# Designing a minibinder against a DUF1878 family protein

The target was a DUF1878 family protein from Bacillaceae.

Target sequence: MEKLKVNAMEGNSSMDEFIGRIEKIEYYQTLLLKMVEEDHMPFYQMVIKEQLSKEDVDEILSICEKLSIKLEEQKAEGLLVFTPLLIEFSKTIQFKMNVKDTVTAMLKQQMYTPLMEEFMKLLK

Starting binder: NSIEEIIDLIDRQFREIESLERELADMMRGDPGRAEFLENLREAIESLRAELEALRAKVDRLRAARAQ

Predicted complex (target, then binder):
Amino acid sequence: MEKLKVNAMEGNSSMDEFIGRIEKIEYYQTLLLKMVEEDHMPFYQMVIKEQLSKEDVDEILSICEKLSIKLEEQKAEGLLVFTPLLIEFSKTIQFKMNVKDTVTAMLKQQMYTPLMEEFMKLLK
Amino acid sequence: NSIEEIIDLIDRQFREIESLERELADMMRGDPGRAEFLENLREAIESLRAELEALRAKVDRLRAARAQ
């Protein structure tokens, strides 16, 4: 990764795209290795099938982390319905992946489980 | 995650690598002024292919073990 970025000093839109494709393969190899070592990784499978970049996934995971913290704070305040959190999540991911499919896959992969369980209740 | 689904995803990466290799070969013929930079990219792609081949061999062994 870092080697390719250093060597991209001549960068233009076409070369940046080419390097990005190389970077995706490197990223997907790390995901595939995890999928071989561990069962039940449908979210990583979706990432590769939908051709999301590492940056796309990092953004998704970042919003999940933020919303998980908000969920625990709101539960401590006594709230029982978390529709605004789902709306914020949906805004972040709707143009990258189907919202319900993503929640389903993350739940099956045991990612952010308390948050994904609340989202699933709202999505039915 | 069936092992067959993982194999399919690996095979997709091999096809993408083949495409990148062809495109890079064309770039090297068309732009000799960037030869050192393009050679670095070629070496990176070769490394990724080698890693993917190792991963594919691991997956093939796992498939064979499950058939037991």
């Amino acid at each position: 990764m870092e080697k390719l970025k250093v060597n991209a000093m001549e960068g233009n839109s076409s070369m940046d795209e080419f390097i990005g494709r190389i970077e995706k393969i490197e990223y997907y190899q790390t995901l595939l290795l995890k999928m071989v070592e561990e069962d039940h990784m449908p979210f990583y499978q979706m990432v590769i099938k939908e051709q999301l970049s590492k940056e796309d996934v990092d953004e998704i995971l970042s919003i999940c982390e933020k919303l998980s913290i908000k969920l625990e704070e709101q539960k401590a305040e006594g709230l029982l319905v978390f529709t605004p959190l789902l709306i914020e999540f949906s805004k972040t991911i709707q143009f990258k992946m189907n919202v319900k499919d993503t929640v389903t896959a993350m739940l099956k992969q045991q990612m952010y489980t308390p948050l994904m369980e609340e989202f699933m209740k709202l999505l039915k | 995650n069936s092992i067959e689904e993982i194999i399919d995803l690996i095979d997709r990466q091999f096809r993408e690598i083949e495409s990148l290799e062809r495109e890079l070969a064309d770039m090297m013929r068309g732009d000799p002024g960037r030869a050192e930079f393009l050679e670095n990219l070629r070496e990176a792609i070769e490394s990724l292919r080698a890693e993917l081949e190792a991963l594919r061999a691991k997956v093939d062994r796992l498939r064979a073990a499950r058939a037991q």

Every structure and effect below was a computed prediction, unconfirmed by experiment.

## Step 1

The likely effect of L24Y, L41Y and L48I was that predicted binding grew neither stronger nor weaker, so the baseline stayed. On the binder's second helix, Tyr41 reached beyond target Phe18 to Ile19 and Ile22. However, Tyr24 on the first helix only grazed target Phe18, and Ile48 lost target Ile22. Gains and losses may have cancelled.

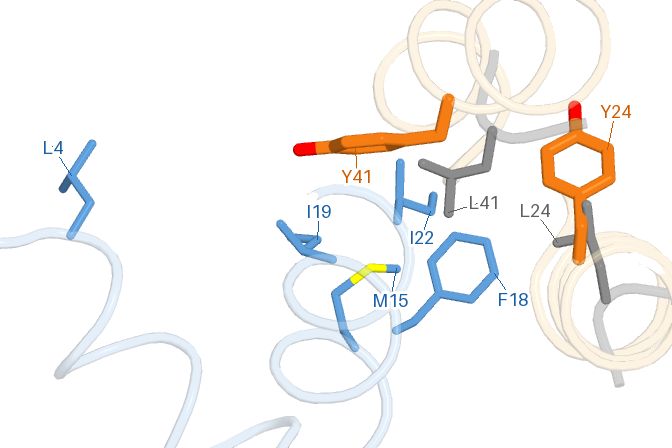
L41Y and L24Y near target Phe18, Ile19 and Ile22, with old side chains gray, new ones orange and target residues blue. These views use one predicted model apiece and draw its polar contacts as dashes; the text follows the consensus of the predictions, so the two can differ.

## Step 2

S2Y, R34Q and V59A were flagged for a possible gain in predicted affinity and became the baseline. Binder Ser2 had made no steady contact, whereas Tyr2 packed against target Asp39 and His40 and hydrogen-bonded to the backbone of Met35, His40 and Met41. Binder loop residue Gln34 met target Met9, while Ala59 retreated from target Val36. The tyrosine's reach was a plausible cause, though it was not tested alone.

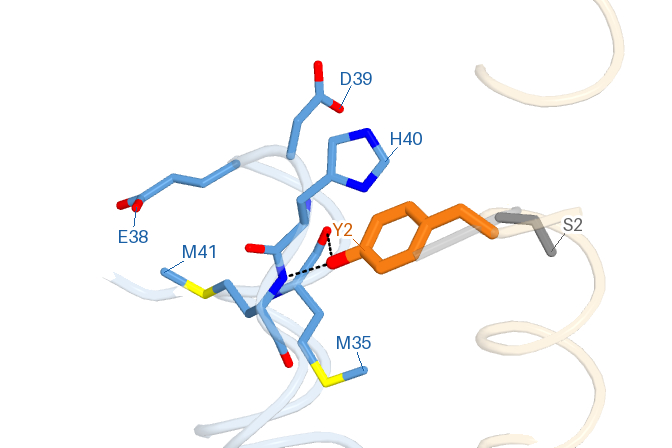
S2Y beside target Met35, Asp39, His40 and Met41.

## Step 3

Predicted binding after E5K, L41P and L55Q was sharply reduced, and all were discarded. Binder Lys5 lost the hydrogen bond to target Gln45, and Pro41 barely reached target Phe18. Gln55 traded packing on target Leu32, Leu33 and Val36 for a hydrogen bond to the Gln29 backbone. Lost hydrophobic contact probably hurt, as might a proline within a helix.

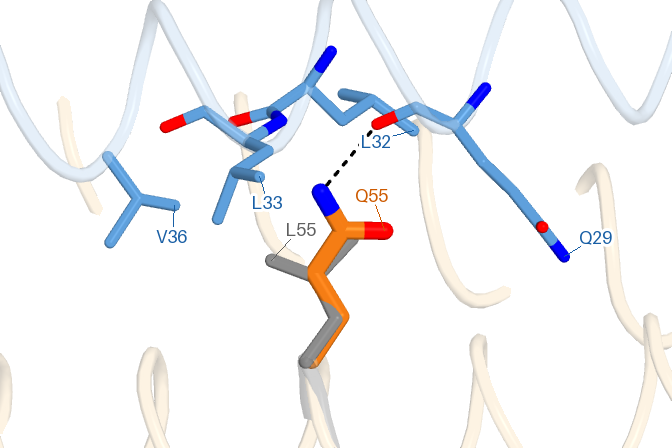
L55Q beside target Gln29, Leu32, Leu33 and Val36.

## Step 4

The A44R, L48N and L55I variant was expected to bind on par with the baseline and was not kept. Binder Arg44 formed a salt bridge and Asn48 a hydrogen bond with target Glu26, but Ile55 lost target Val36, possibly offsetting them.

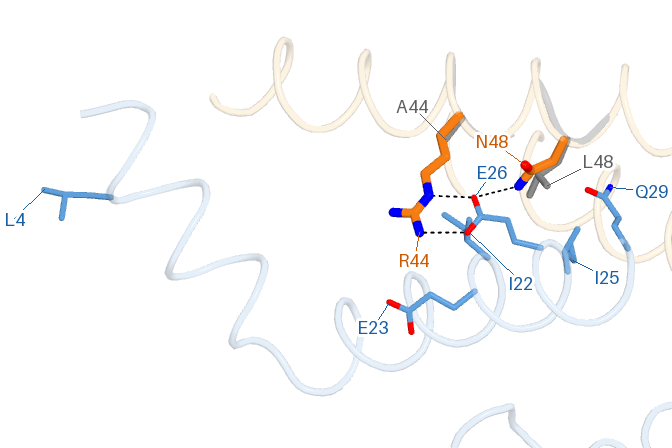
L48N and A44R around target Ile22, Ile25, Glu26 and Gln29.

## Step 5

I17F and L55M were predicted to weaken binding and were dropped. Both longer side chains kept their old partners and added target Gln29. Elsewhere, binder Leu48 lost target Ile25 and Lys58 lost its salt bridge to target Glu37, suggesting that the added length disturbed neighboring contacts.

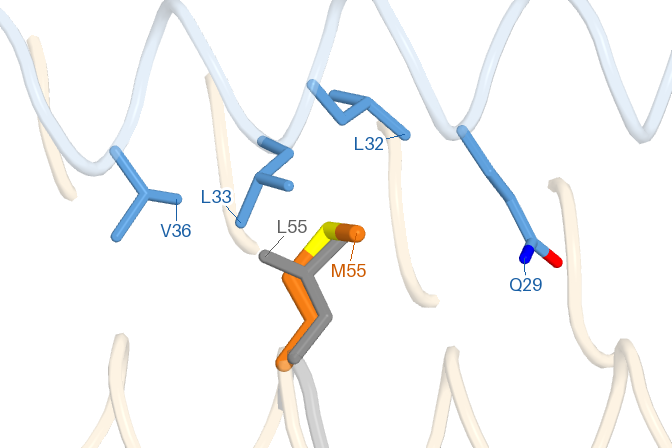
L55M against target Gln29, Leu32, Leu33 and Val36.

## Step 6

I6T and M28A raised a flag for a possible gain in computed affinity and joined the baseline. Binder Thr6 kept target Met35 but gave up Val36, and position 28 had no steady contact before or after. Binder Tyr2 gained packing on target Met41, and Leu9 on target Gln45. The first helix may have settled better, though the contacts gave no clear explanation.

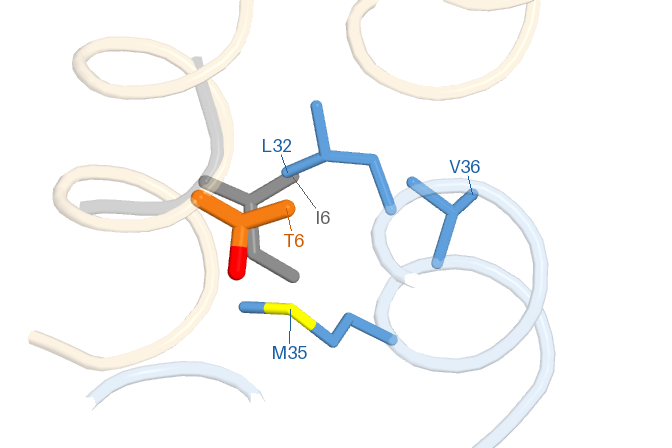
I6T near target Leu32, Met35 and Val36.

## Step 7

Binding after T6I, E51V and L55I was tentatively predicted to fall, so the baseline stood. Binder Ile6 still touched target Met35, and Val51 target Gln29. Ile55 again lost target Val36, and Tyr2 stopped packing on target Met35 and Met41. Either loss could have mattered.

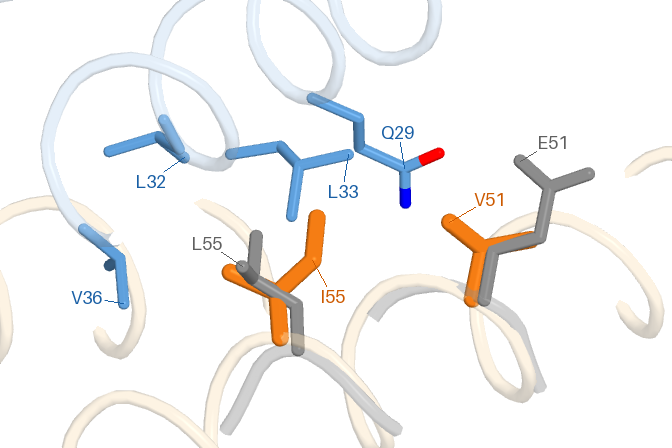
L55I and E51V near target Gln29, Leu32, Leu33 and Val36.

## Step 8

With L38A, E51N and R66L, expected binding was weaker than the baseline's, and none was retained. Binder Ala38 lost a marginal contact with target Met15, and Asn51 drew back from target Gln29. Leu66, being uncharged, forfeited the salt bridge to target Asp39, a plausible cost.

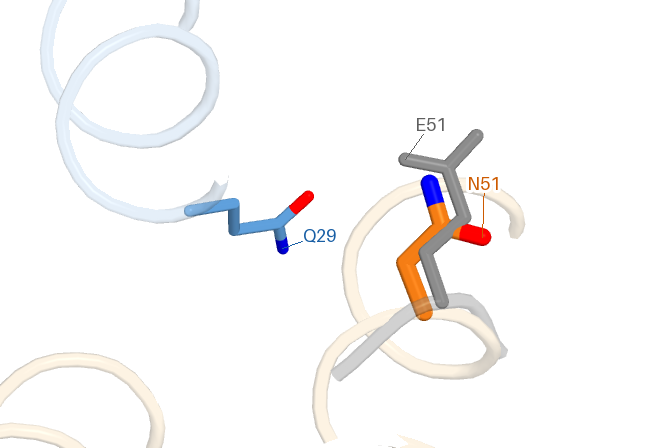
E51N beside target Gln29.

## Step 9

The likely effect of A44R and L48N was little change in modelled binding, and the baseline remained. Both again made polar contacts with target Glu26, while binder Phe37, Leu41 and Glu51 lost packing on target Asn7, Leu4 and Gln29, respectively. Even with binder Leu55 intact, the pair offered no evident advantage.

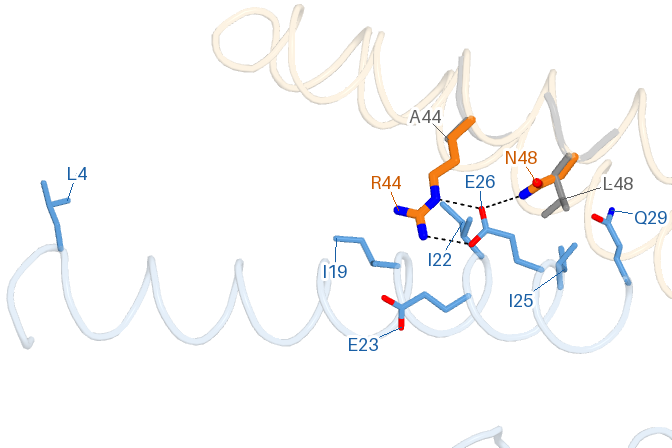
L48N and A44R near target Ile22, Glu26 and Gln29.

## Step 10

Y2F and E51D were flagged as possibly neutral for predicted affinity and were not adopted. Binder Phe2 lost the hydrogen bonds to the target backbone but still packed on Met35, Asp39, His40 and Met41. Asp51 kept target Gln29. This suggested that the ring at position 2 mattered more than its hydroxyl.

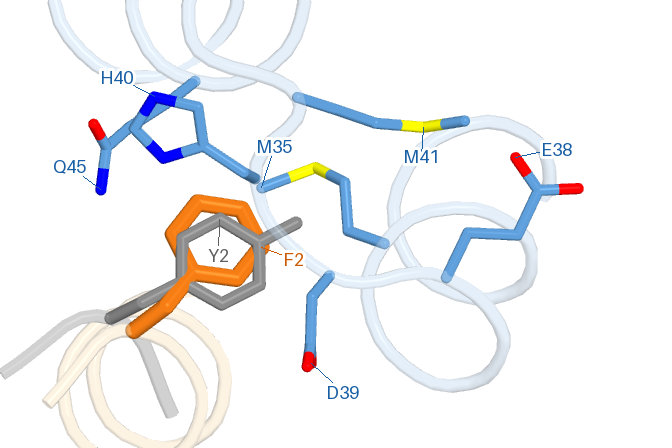
Y2F against target Met35, Asp39, His40 and Met41.

## Step 11

Modelled binding after L9H and E23D was reduced, so both were dropped. Binder Leu9 had packed on target Gln45, Ile48 and Lys49, but the more polar His9 retained only Ile48. Asp23 preserved target Phe18 packing and the Arg21 salt bridge, making position 9 the likelier cause.

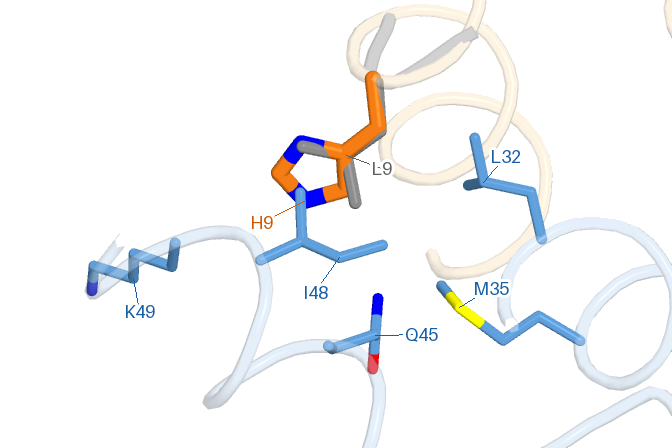
L9H near target Gln45, Ile48 and Lys49.

## Step 12

The E5D and I17L variant was expected to match the baseline's binding and was set aside. The shorter binder Asp5 lost the hydrogen bond to target Gln45, while Leu17 kept target Ile25. That hydrogen bond therefore appeared dispensable.

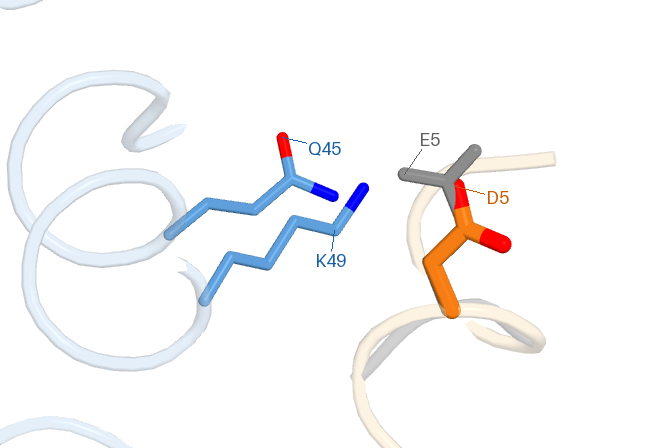
E5D near target Gln45 and Lys49.

## Step 13

L48N and L62V were predicted to strengthen binding and entered the baseline. Binder Asn48 still packed on target Ile25 and Glu26 and added hydrogen bonds to Glu26 and Gln29, an amide suiting this polar patch. The smaller Val62 kept target Val36, which binder Ala59 now also reached. Since L48N had brought no gain alongside A44R, the benefit may have depended on Val62 or on keeping Ala44.

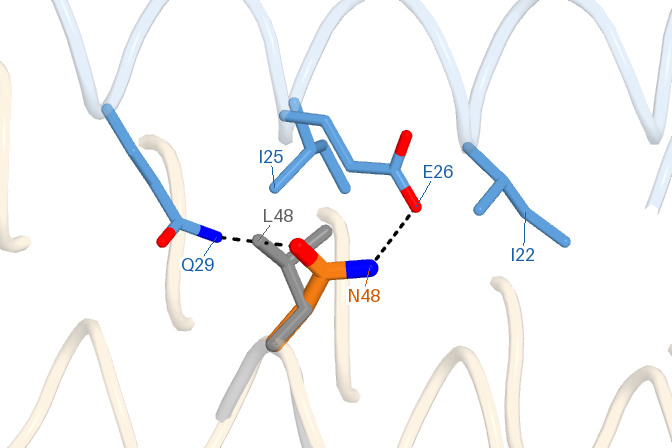
L48N among target Ile25, Glu26 and Gln29.

## Step 14

L52Q, L55I and R66L drew a flag for a possible loss of computed affinity and were rejected. Binder Gln52 hydrogen-bonded to target Gln29, but Asn48 lost its bonds to target Glu26 and Gln29. Ile55 left the target's hydrophobic Leu32, Leu33 and Val36, and Leu66 gave up the target Asp39 salt bridge. One new bond apparently could not compensate.

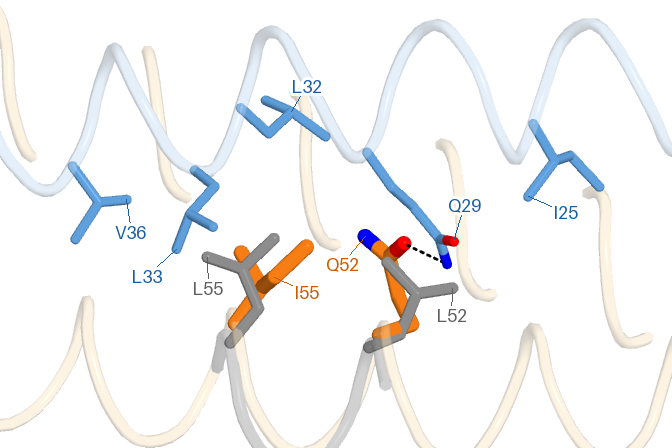
L55I and L52Q near target Gln29, Leu32, Leu33 and Val36.

## Step 15

Predicted binding after L38N and L52E was essentially unchanged, as was the baseline. Binder Asn38 lost a faint contact with target Met15. Glu52 replaced packing on target Gln29 with a hydrogen bond, while Asn48 lost its bond to target Glu26. Position 52 thus seemed to tolerate a polar side chain.

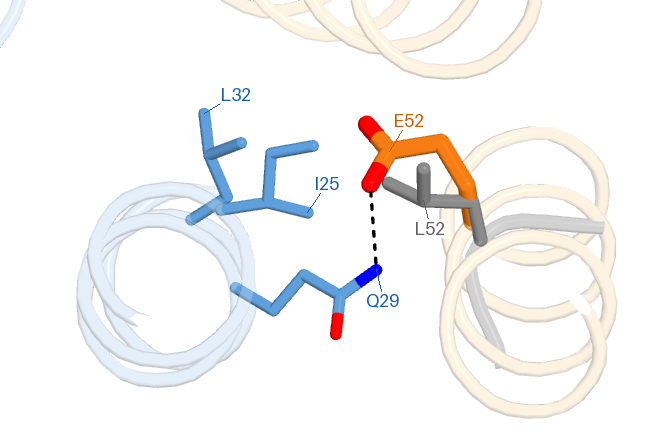
L52E near target Ile25, Gln29 and Leu32.

## Step 16

With E16D and I17L, expected binding was level with the baseline's, and neither was kept. Binder Leu17 again held target Ile25. The shorter Asp16 lost its salt bridge to target Arg21, and Ser19 its hydrogen bond to the same residue, with little apparent cost.

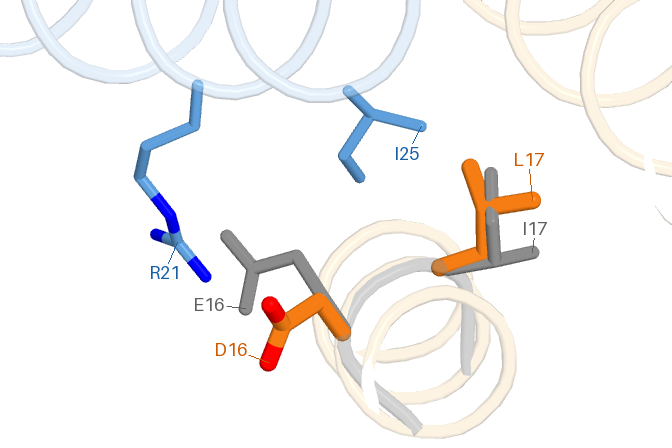
E16D and I17L beside target Arg21 and Ile25.

## Step 17

The likely effect of L9V and L41F was that predicted binding weakened, and both were discarded. Binder Val9 kept target Leu32 and Ile48, and Phe41 extended from target Phe18 to Leu4, Met15 and Ile19. Yet binder Gln13, Leu20 and Glu23 lost target Tyr28, Ile22 and Phe18, respectively. Either substitution might have shifted the first helix.

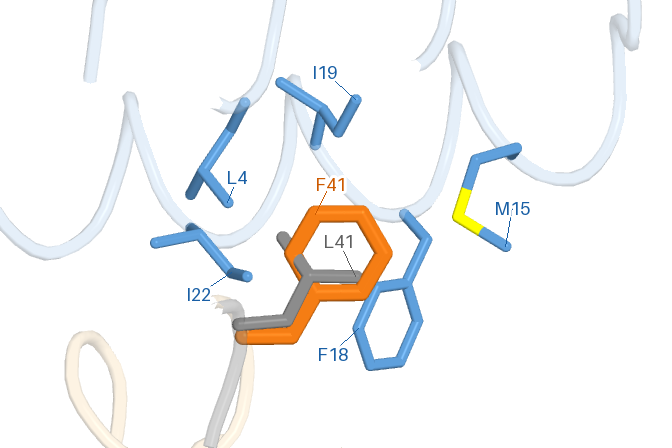
L41F among target Leu4, Met15, Phe18 and Ile19.

## The resulting design

The best design came from step 13 and carried S2Y, I6T, M28A, R34Q, L48N, V59A and L62V. Its interface was confidently modelled, and it was predicted to bind far better than the start.

Final binder: NYIEETIDLIDRQFREIESLERELADMARGDPGQAEFLENLREAIESNRAELEALRAKADRVRAARAQ

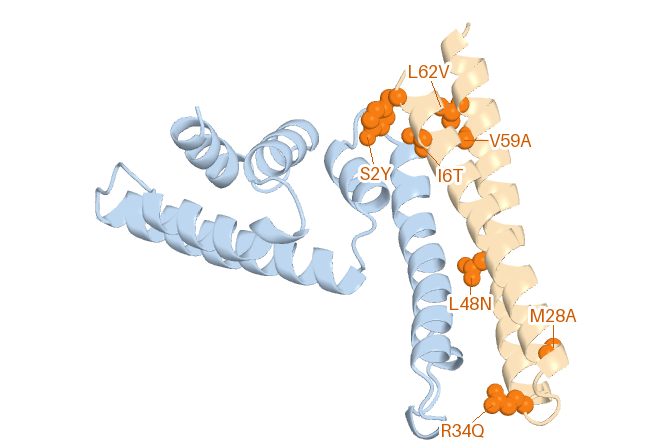
The final complex, with the target pale blue, the binder pale orange and side chains that differ from the start as orange spheres.

## What this target wanted

The predictions favored two binder helices laying hydrophobic side chains along the target's helical surface. Binder Leu20, Leu24, Met27, Leu41 and Ile45 surrounded target Phe18, and Ile or Leu at 17 covered target Ile25. Leu9, Ile10 and Leu55 met target Leu32, with Leu55 also spanning Leu33 and Val36.

Beyond this core, favored designs had an aromatic ring at binder position 2 against the target's His40 loop, Thr6 by target Met35, and Asn48 bonding to target Glu26 and Gln29, accompanied by Val62. They retained Arg66 opposite target Asp39. Polar contacts from binder positions 5 and 16 seemed less important.

The changes to avoid, all judged within combinations, were replacing binder Leu9, Leu55 or Arg66, placing proline at 41, and placing phenylalanine at 17 or 41. Extra contacts from a larger side chain did not reliably improve predicted binding.